A lone tryptophan sits on a strand of the DUF2314 domain-containing protein from Agrilactobacillus, in a site that mixes greasy methionines with polar and charged side chains. The structures here are computed, and each change's effect is read from a model's assessment of the interface, with nothing measured.

The target: MAYTLLNRTTLEKADHPSELQLATIDDKMTMVKLGFKAADGSLERMWVKVEAINGDQYRGKLINIPDRIEGLSEGDELNFTKDNIIAINNPQITYECKCADA

The starting design, an 86-residue minibinder: GLRGRITAENPDADRPNDVLLSAFRSSGGNRYFAIIDMNGDGTADVRIYRYEDMMNILEAEPLQTFDVTYDPDEPYRIEIEVTNLQ

Predicted starting complex, target first:
């Protein structure tokens, strides 16, 4: 029923942020991606709005709607560490913004 | 207006991989982002917000919502074009 958070050290190095990237996280405009592993072994990768930072400890609110994790809802607060962060919302995300036709 | 494109990664065997968060700019200088909830049934729910709403995202009302469909067993790409948002 509960979930666990992935530890980024179990991922290949290309799939987790560097220490320099982690240092850019703030509690204002930063969202971070965490891996939520459900009791049935399925994995949901969802975004969390960072609300507070105390050393290596973070508190944030879930901004996606979980599909398979009972007891977890959009807006729930959760605590995590830097080792749980698998992505950071920054300009290196793979999307594009086109300005020519707008 | 500013056009933006959001690309979601391929789903793995267990779950949709990502909910993509991105920012766009309109010609008026406004910035936007999208929250995409990838459902396991081949639908995704999209919510568009003003960039500044990120500070209070759970209290903000989206500017626009819509659904898209995808094949959860195939590679997918979701493109969102934003024009003329106020």
């Amino acid at each position: 029923m509960a979930y666990t958070l992935l530890n980024r050290t179990t991922l290949e190095k290309a799939d987790h942020p560097s220490e320099l990237q982690l240092a850019t996280i703030d509690d204002k405009m930063t969202m971070v991606k965490l891996g939520f592993k459900a009791a049935d072994g399925s994995l949901e990768r969802m975004w969390v709005k960072v609300e507070a930072i105390n050393g290596d400890q973070y508190r944030g609110k879930l901004i996606n709607i979980p599909d398979r994790i009972e007891g977890l809802s959009e807006g729930d607060e959760l605590n995590f560490t830097k080792d749980n962060i698998i992505a950071i919302n920054n300009p290196q995300i793979t999307y594009e913004c086109k300005c020519a036709d707008a | 207006g500013l056009r933006g494109r959001i690309t979601a990664e391929n789903p793995d065997a267990d779950r949709p991989n990502d909910v993509l968060l991105s920012a766009f700019r309109s010609s008026g200088g406004n910035r936007y982002f999208a929250i995409i909830d990838m459902n396991g049934d081949g639908t995704a729910d999209v919510r568009i917000y003003r960039y500044e709403d990120m500070m209070n995202i759970l209290e903000a009302e989206p500017l626009q919502t819509f659904d898209v469909t995808y094949d959860p067993d195939e590679p997918y790409r979701i493109e969102i074009e934003v024009t003329n948002l106020q």

At the outset, the binder's Tyr51, Met54 and Met55 gather around target Met29. Its Asp37 hydrogen-bonds to target Asn64, and its Arg47 pairs with target Glu74. Every swap is made in the binder, on the current lead, meaning the best design so far.

With isoleucine in place of Val19 and phenylalanine in place of Tyr51, computed binding is about unchanged, so neither swap is kept. Ile19 settles against target Trp47 and Asn64, and Phe51 reaches target Pro91. The binder also shifts off target Ser42 and Leu43, so gains and losses may cancel.

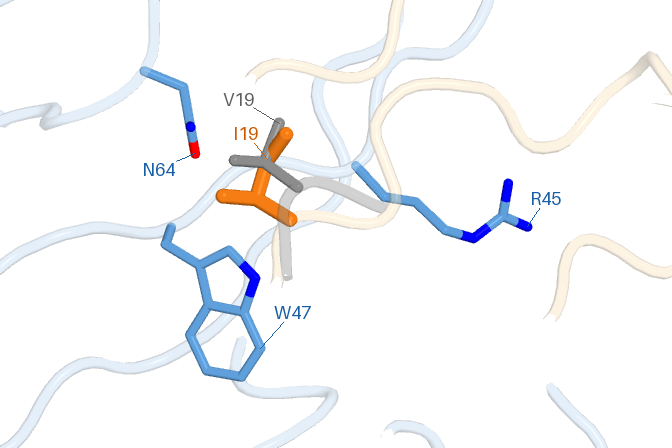
Isoleucine (orange) in place of Val19 (gray), with target Arg45, Trp47 and Asn64 in blue. In every panel, a dashed line is a polar contact in that particular model; the discussion ignores those that don't recur across predictions.

Leucine in place of Gly1 and valine in place of Ala23 leave predicted affinity roughly level. Leu1 finds no lasting partner, while Val23 meets target Pro91 in a shifted pose that again trades some contacts for others. The starting design stays.

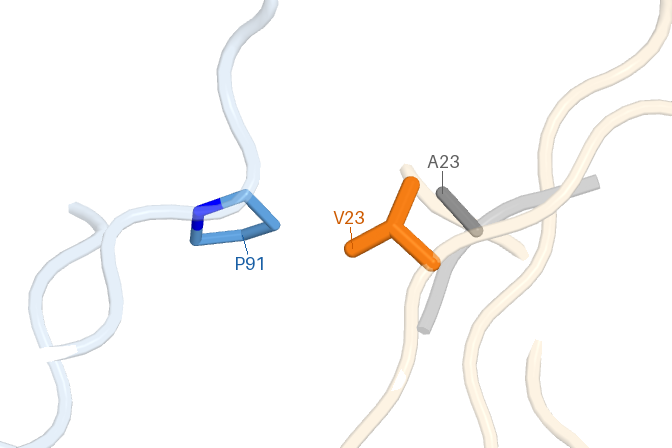
Valine in place of Ala23 by target Pro91, with the old binder overlaid on the new pose.

Arginine in place of Leu21, with glutamate in place of Arg47, makes a far poorer predicted binder that cannot be placed reliably. Arg47 had formed a salt bridge with target Glu74, which a glutamate would probably repel, although the new charge at position 21 may share the blame.

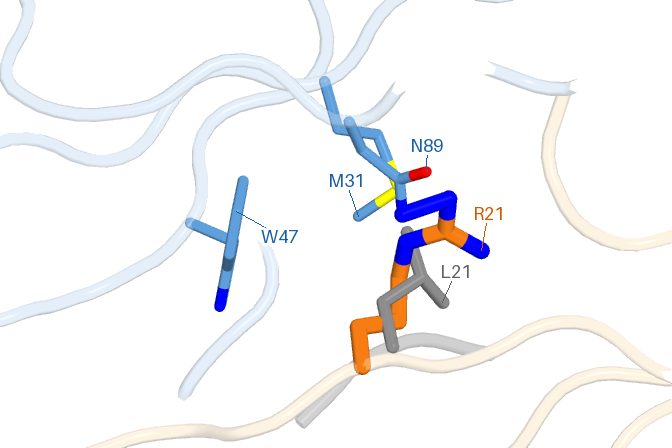
Arginine in place of Leu21, with target Met31, Trp47 and Asn89.

The next variant has asparagine in place of Gly4, leucine in place of Asp14, alanine in place of Arg15 and glycine in place of Asn17. Computed binding goes down, and the pose becomes uncertain. Arg15 had rested on target Ser42 and Leu43, and Asn17 on target Arg45, so trimming both plausibly loosens this loop.

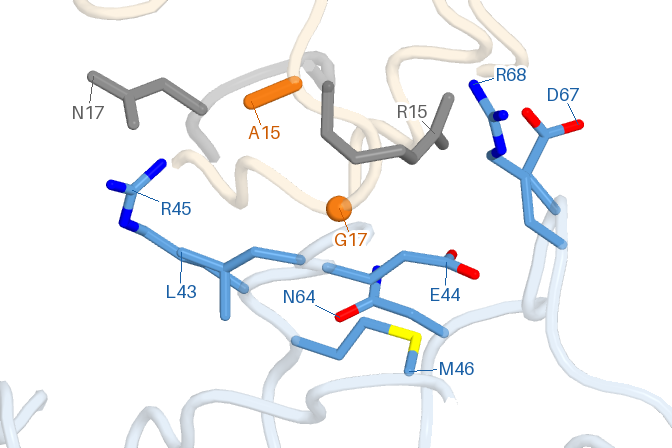
Alanine in place of Arg15 and glycine in place of Asn17, near target Leu43, Glu44 and Arg45.

Serine in place of Arg5 and methionine in place of Arg47 make little difference to the modelled interaction and are dropped. Salt bridges to target Glu96 and Glu74 vanish, but the binder moves and brings Leu21 onto target Trp47, perhaps in compensation. Neither arginine seems indispensable.

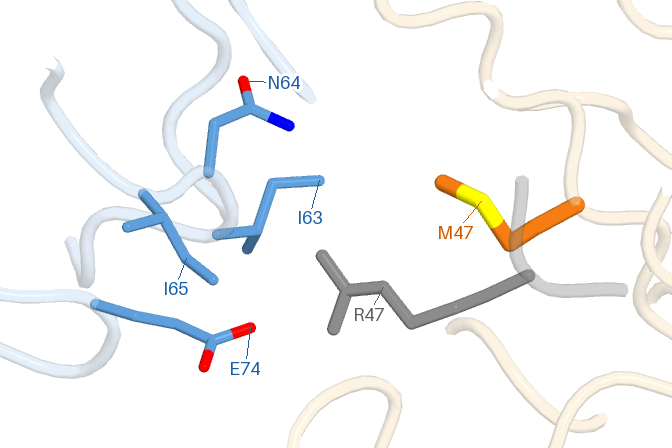
Methionine in place of Arg47, with target Ile63 and Glu74.

Predicted affinity rises with methionine in place of Arg15 and histidine in place of Arg31, and this variant becomes the current lead. In an adjusted pose, Met15 lies along target Leu43, Glu44 and Arg45, where a neutral chain may suit the mixed charges. Position 31 has no stable contact either way, though an indirect contribution remains possible.

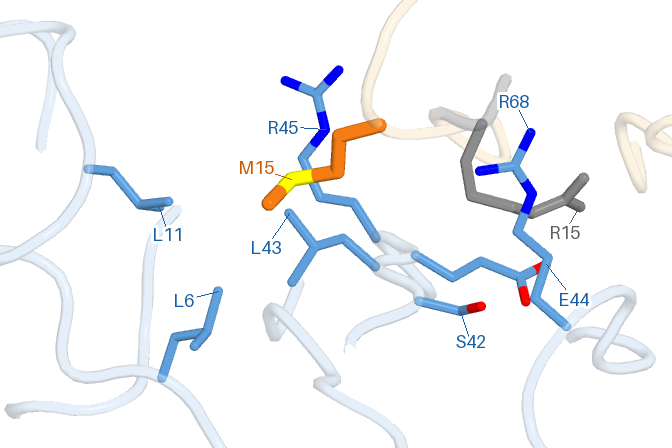
Methionine in place of Arg15, with target Leu43, Glu44 and Arg45.

Alanine in place of Phe24 and isoleucine in place of Asn39 bring a predicted loss. Phe24 had only grazed target Tyr95, and position 39 just brushes target Asp67 before and after. The cost may be indirect, since the binder shifts and loses hydrophobic contacts with target Met29, Met31 and Ile63.

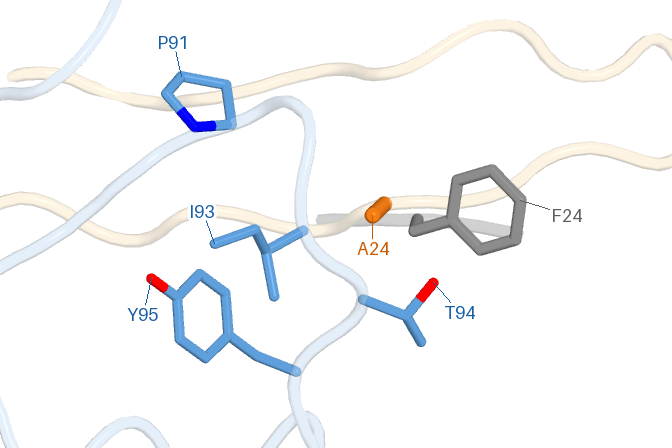
Alanine in place of Phe24, with target Pro91, Ile93 and Tyr95.

With asparagine in place of Leu21 and glycine in place of Ser22, the modelled interaction gets much weaker and no dependable pose emerges. Neither original residue holds the target steadily in the current lead, so contacts do not explain this. Both replacements are poor strand formers and may unsettle the binder's second strand.

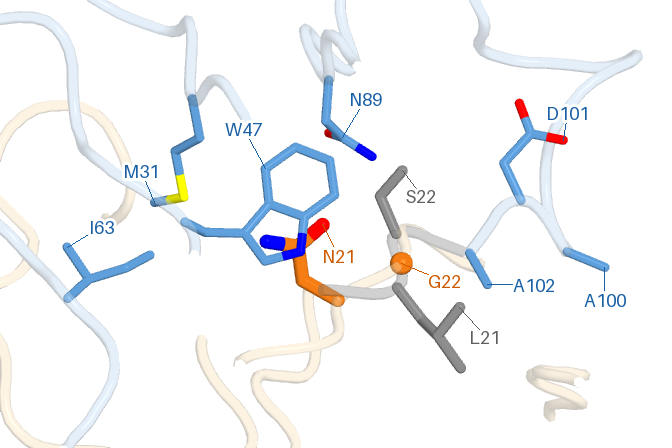
Asparagine in place of Leu21 and glycine in place of Ser22, overlaid on the earlier pose near target Met31, Trp47 and Asn89.

Next come arginine in place of Met15, alanine in place of Val19, asparagine in place of Ala23 and serine in place of Gly40. Computed binding goes up, and all four carry forward. The backbone of Ala19 hydrogen-bonds to target Lys33, Arg45 and Trp47, perhaps because a smaller side chain allows a closer approach. Asn23 bonds to target Asn89, and Ser40 to target Asp67. Together these may outweigh returning a positive charge beside target Arg45.

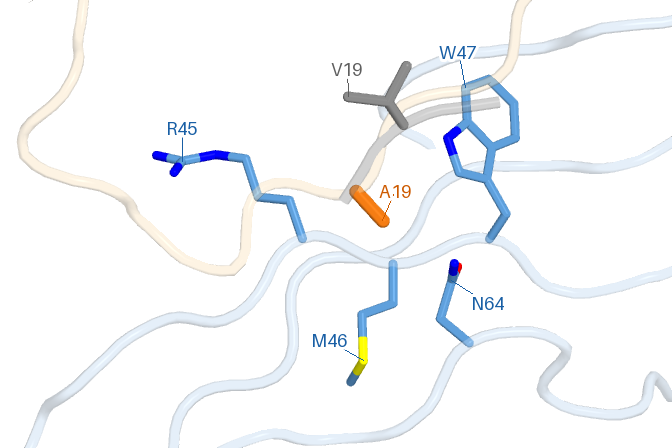
Alanine in place of Val19, with target Arg45, Met46, Trp47 and Asn64.

Aspartate in place of Arg15 and alanine in place of Asn23 give a poorer predicted binder. Asp15 turns the like-charge encounter with target Arg45 into a salt bridge, but Ala23 cannot keep the bond to target Asn89, and Ala19 loses its bond to target Lys33. Those hydrogen bonds may matter more than the charge pair.

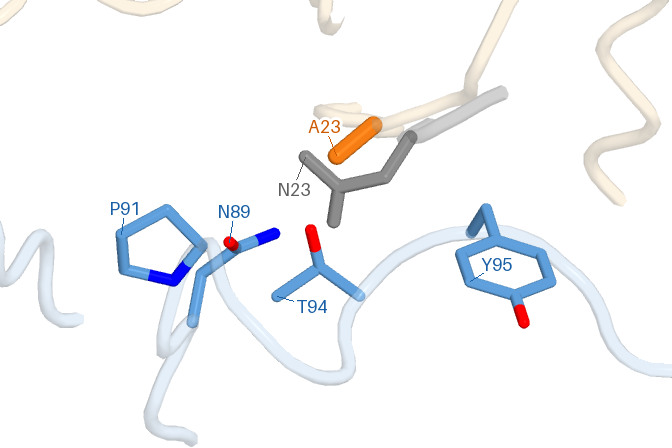
Alanine in place of Asn23, with target Asn89, Pro91 and Thr94.

Predicted affinity falls with tyrosine in place of Leu21 and proline in place of Met54. Tyr21 keeps leucine's partners, target Met31, Trp47 and Asn89. Pro54 retains target Met29 but no longer reaches Met31 or Pro91 there, making the shorter side chain the likelier cause.

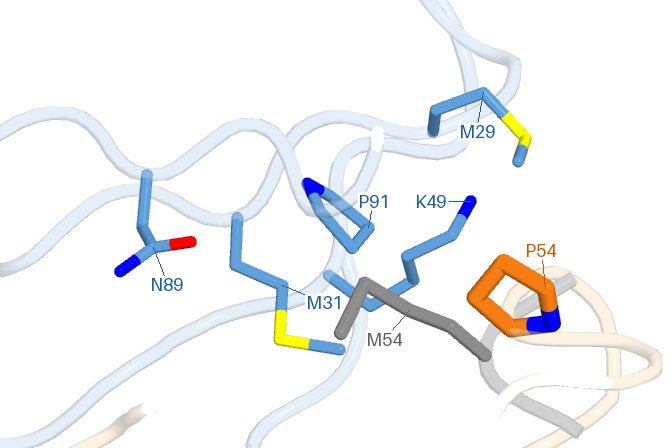
Proline in place of Met54, with target Met29, Met31 and Pro91.

Methionine in place of Asn17 and arginine in place of Leu58 produce a large predicted loss. Met17 preserves the old contacts. Leu58, however, had nestled among target Lys61, Ile63, Glu74 and Gly75, and in the shifted pose Arg58 keeps only the lysine. Lost packing and charge repulsion probably combine.

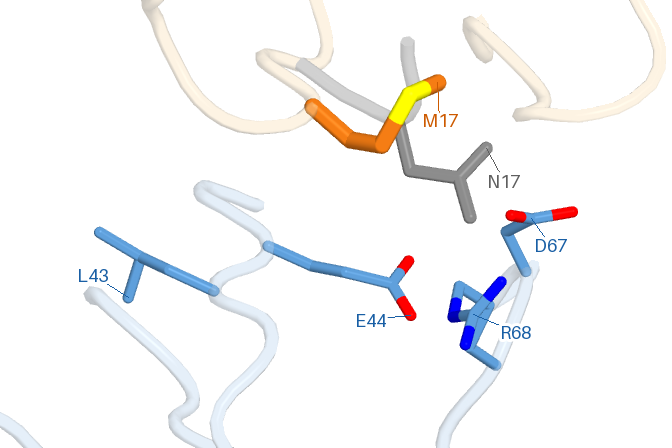
Methionine in place of Asn17, with target Glu44, Asp67 and Arg68.

With phenylalanine in place of Ile36 and proline in place of Met55, the modelled interaction gets stronger, and both join the current lead. The backbone of Phe36 hydrogen-bonds to target Asn64, which isoleucine had only skimmed. Pro55 keeps the contact with target Met29 and may stiffen its loop. Either swap could be responsible.

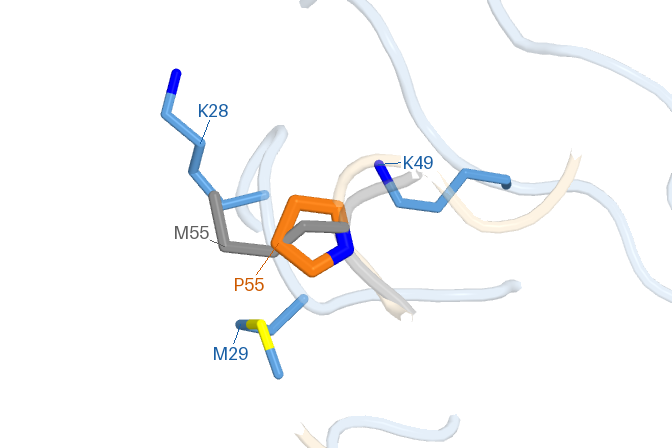
Proline in place of Met55, with target Lys28, Met29 and Lys49.

Another variant combines phenylalanine in place of Leu20, alanine in place of Asn23, leucine in place of Phe33 and isoleucine in place of Leu58. Computed binding goes down. Phe20 stays marginal and Leu33 picks up target Pro91, but Ala23 gives up the bond to target Asn89 and Ile58 loses target Glu74. Those two losses are plausible causes.

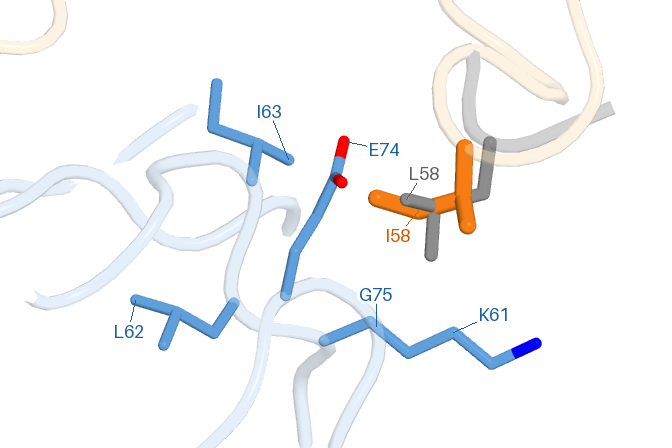
Isoleucine in place of Leu58, with target Lys61, Ile63, Glu74 and Gly75.

Lysine in place of Asn39 and glutamate in place of Tyr51 yield a predicted gain and are kept. Lys39 leans on target Asp67, where opposite charges may help even without a salt bridge. Glu51 stays against target Pro91 and Gln92, though it sheds tyrosine's hydrogen bond to the latter and its contact with target Met29.

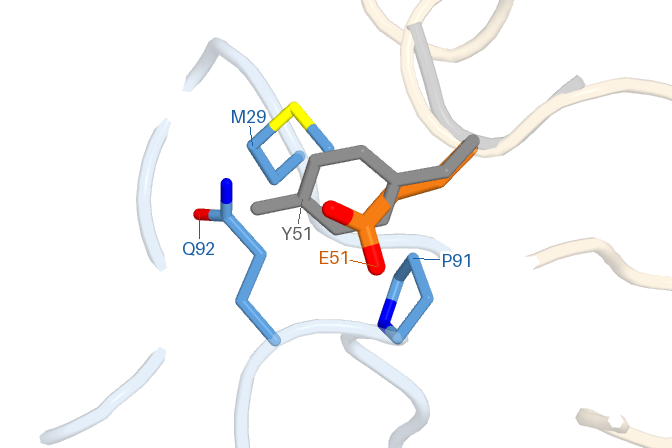
Glutamate in place of Tyr51, with target Met29, Pro91 and Gln92.

Alanine in place of Ser22 and threonine in place of the binder's own Asp67 make a better predicted binder, which becomes the current lead. Neither position touches the target consistently, so the effect looks indirect. Elsewhere, binder Asn17 gains packing against target Asp67 and a hydrogen bond to target Arg68.

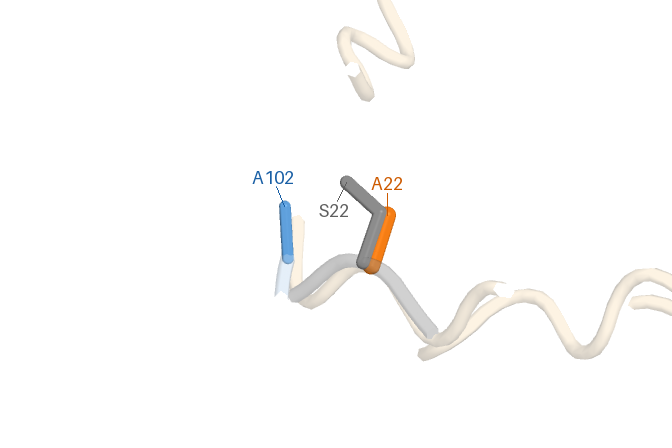
Alanine in place of Ser22, with target Ala102.

With tyrosine in place of Asp14, arginine in place of Asn17, valine in place of Glu51 and glutamate in place of Pro55, predicted affinity falls sharply. Arg17 forms a salt bridge with target Asp67 but brings like charge close to target Arg68, formerly a hydrogen-bond partner. Glu55 pairs with target Lys28 while leaving target Met29, Val51 loses target Pro91, and Tyr14 finds no partner. The pose shifts, and the new salt bridges apparently cannot cover the losses.

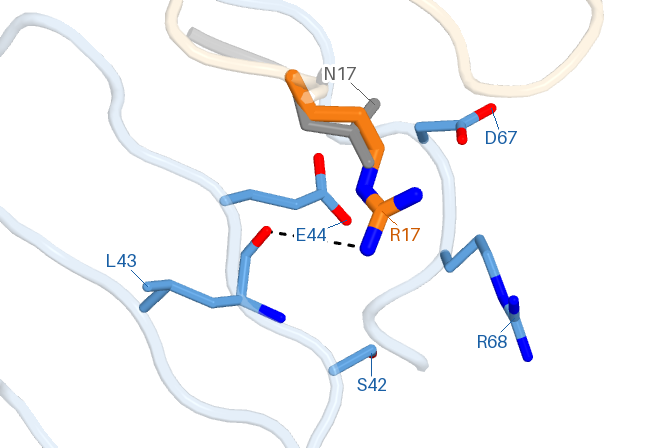
Arginine in place of Asn17, with target Glu44, Asp67 and Arg68.

The best design overall is the one that introduced Ala22 and Thr67, a far better predicted binder than the start. It also carries Ala19, Asn23, His31, Phe36, Lys39, Ser40, Glu51 and Pro55.

Its sequence: GLRGRITAENPDADRPNDALLANFRSSGGNHYFAIFDMKSDGTADVRIYREEDMPNILEAEPLQTFTVTYDPDEPYRIEIEVTNLQ

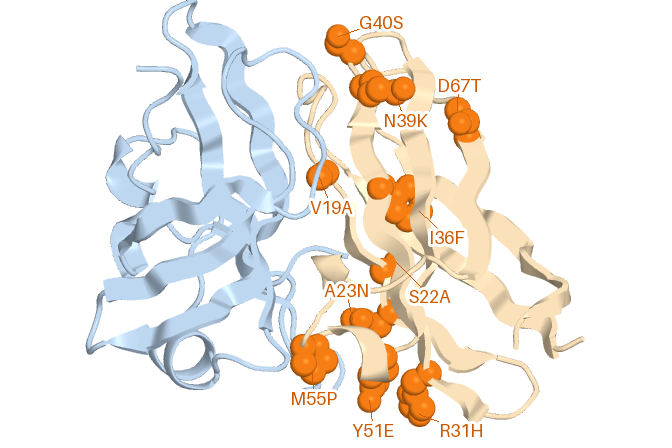
The whole final complex, with the target pale blue, the binder pale orange and side chains that differ from the start as orange spheres.

Against this target, the predictions favor close hydrogen bonding supported by hydrophobic packing, though swaps made in groups leave individual credit uncertain. The polar side calls for a small residue at binder position 19, with its backbone by target Arg45 and Trp47, and asparagines at 17 and 23 for target Arg68 and Asn89. Binder Asp37 and the backbone at 36 engage target Asn64, while binder Lys39 and Ser40 face target Asp67.

For packing, the predictions favor leucine at 21 against target Trp47, a long methionine at 54 across target Met29 and Met31, and leucine at 58 beside target Lys61 and Ile63. Proline is accommodated at 55 but looks costly at 54. They discourage arginine or asparagine at 21, positive charge at 58, and giving up established hydrogen bonds or packing for a new salt bridge.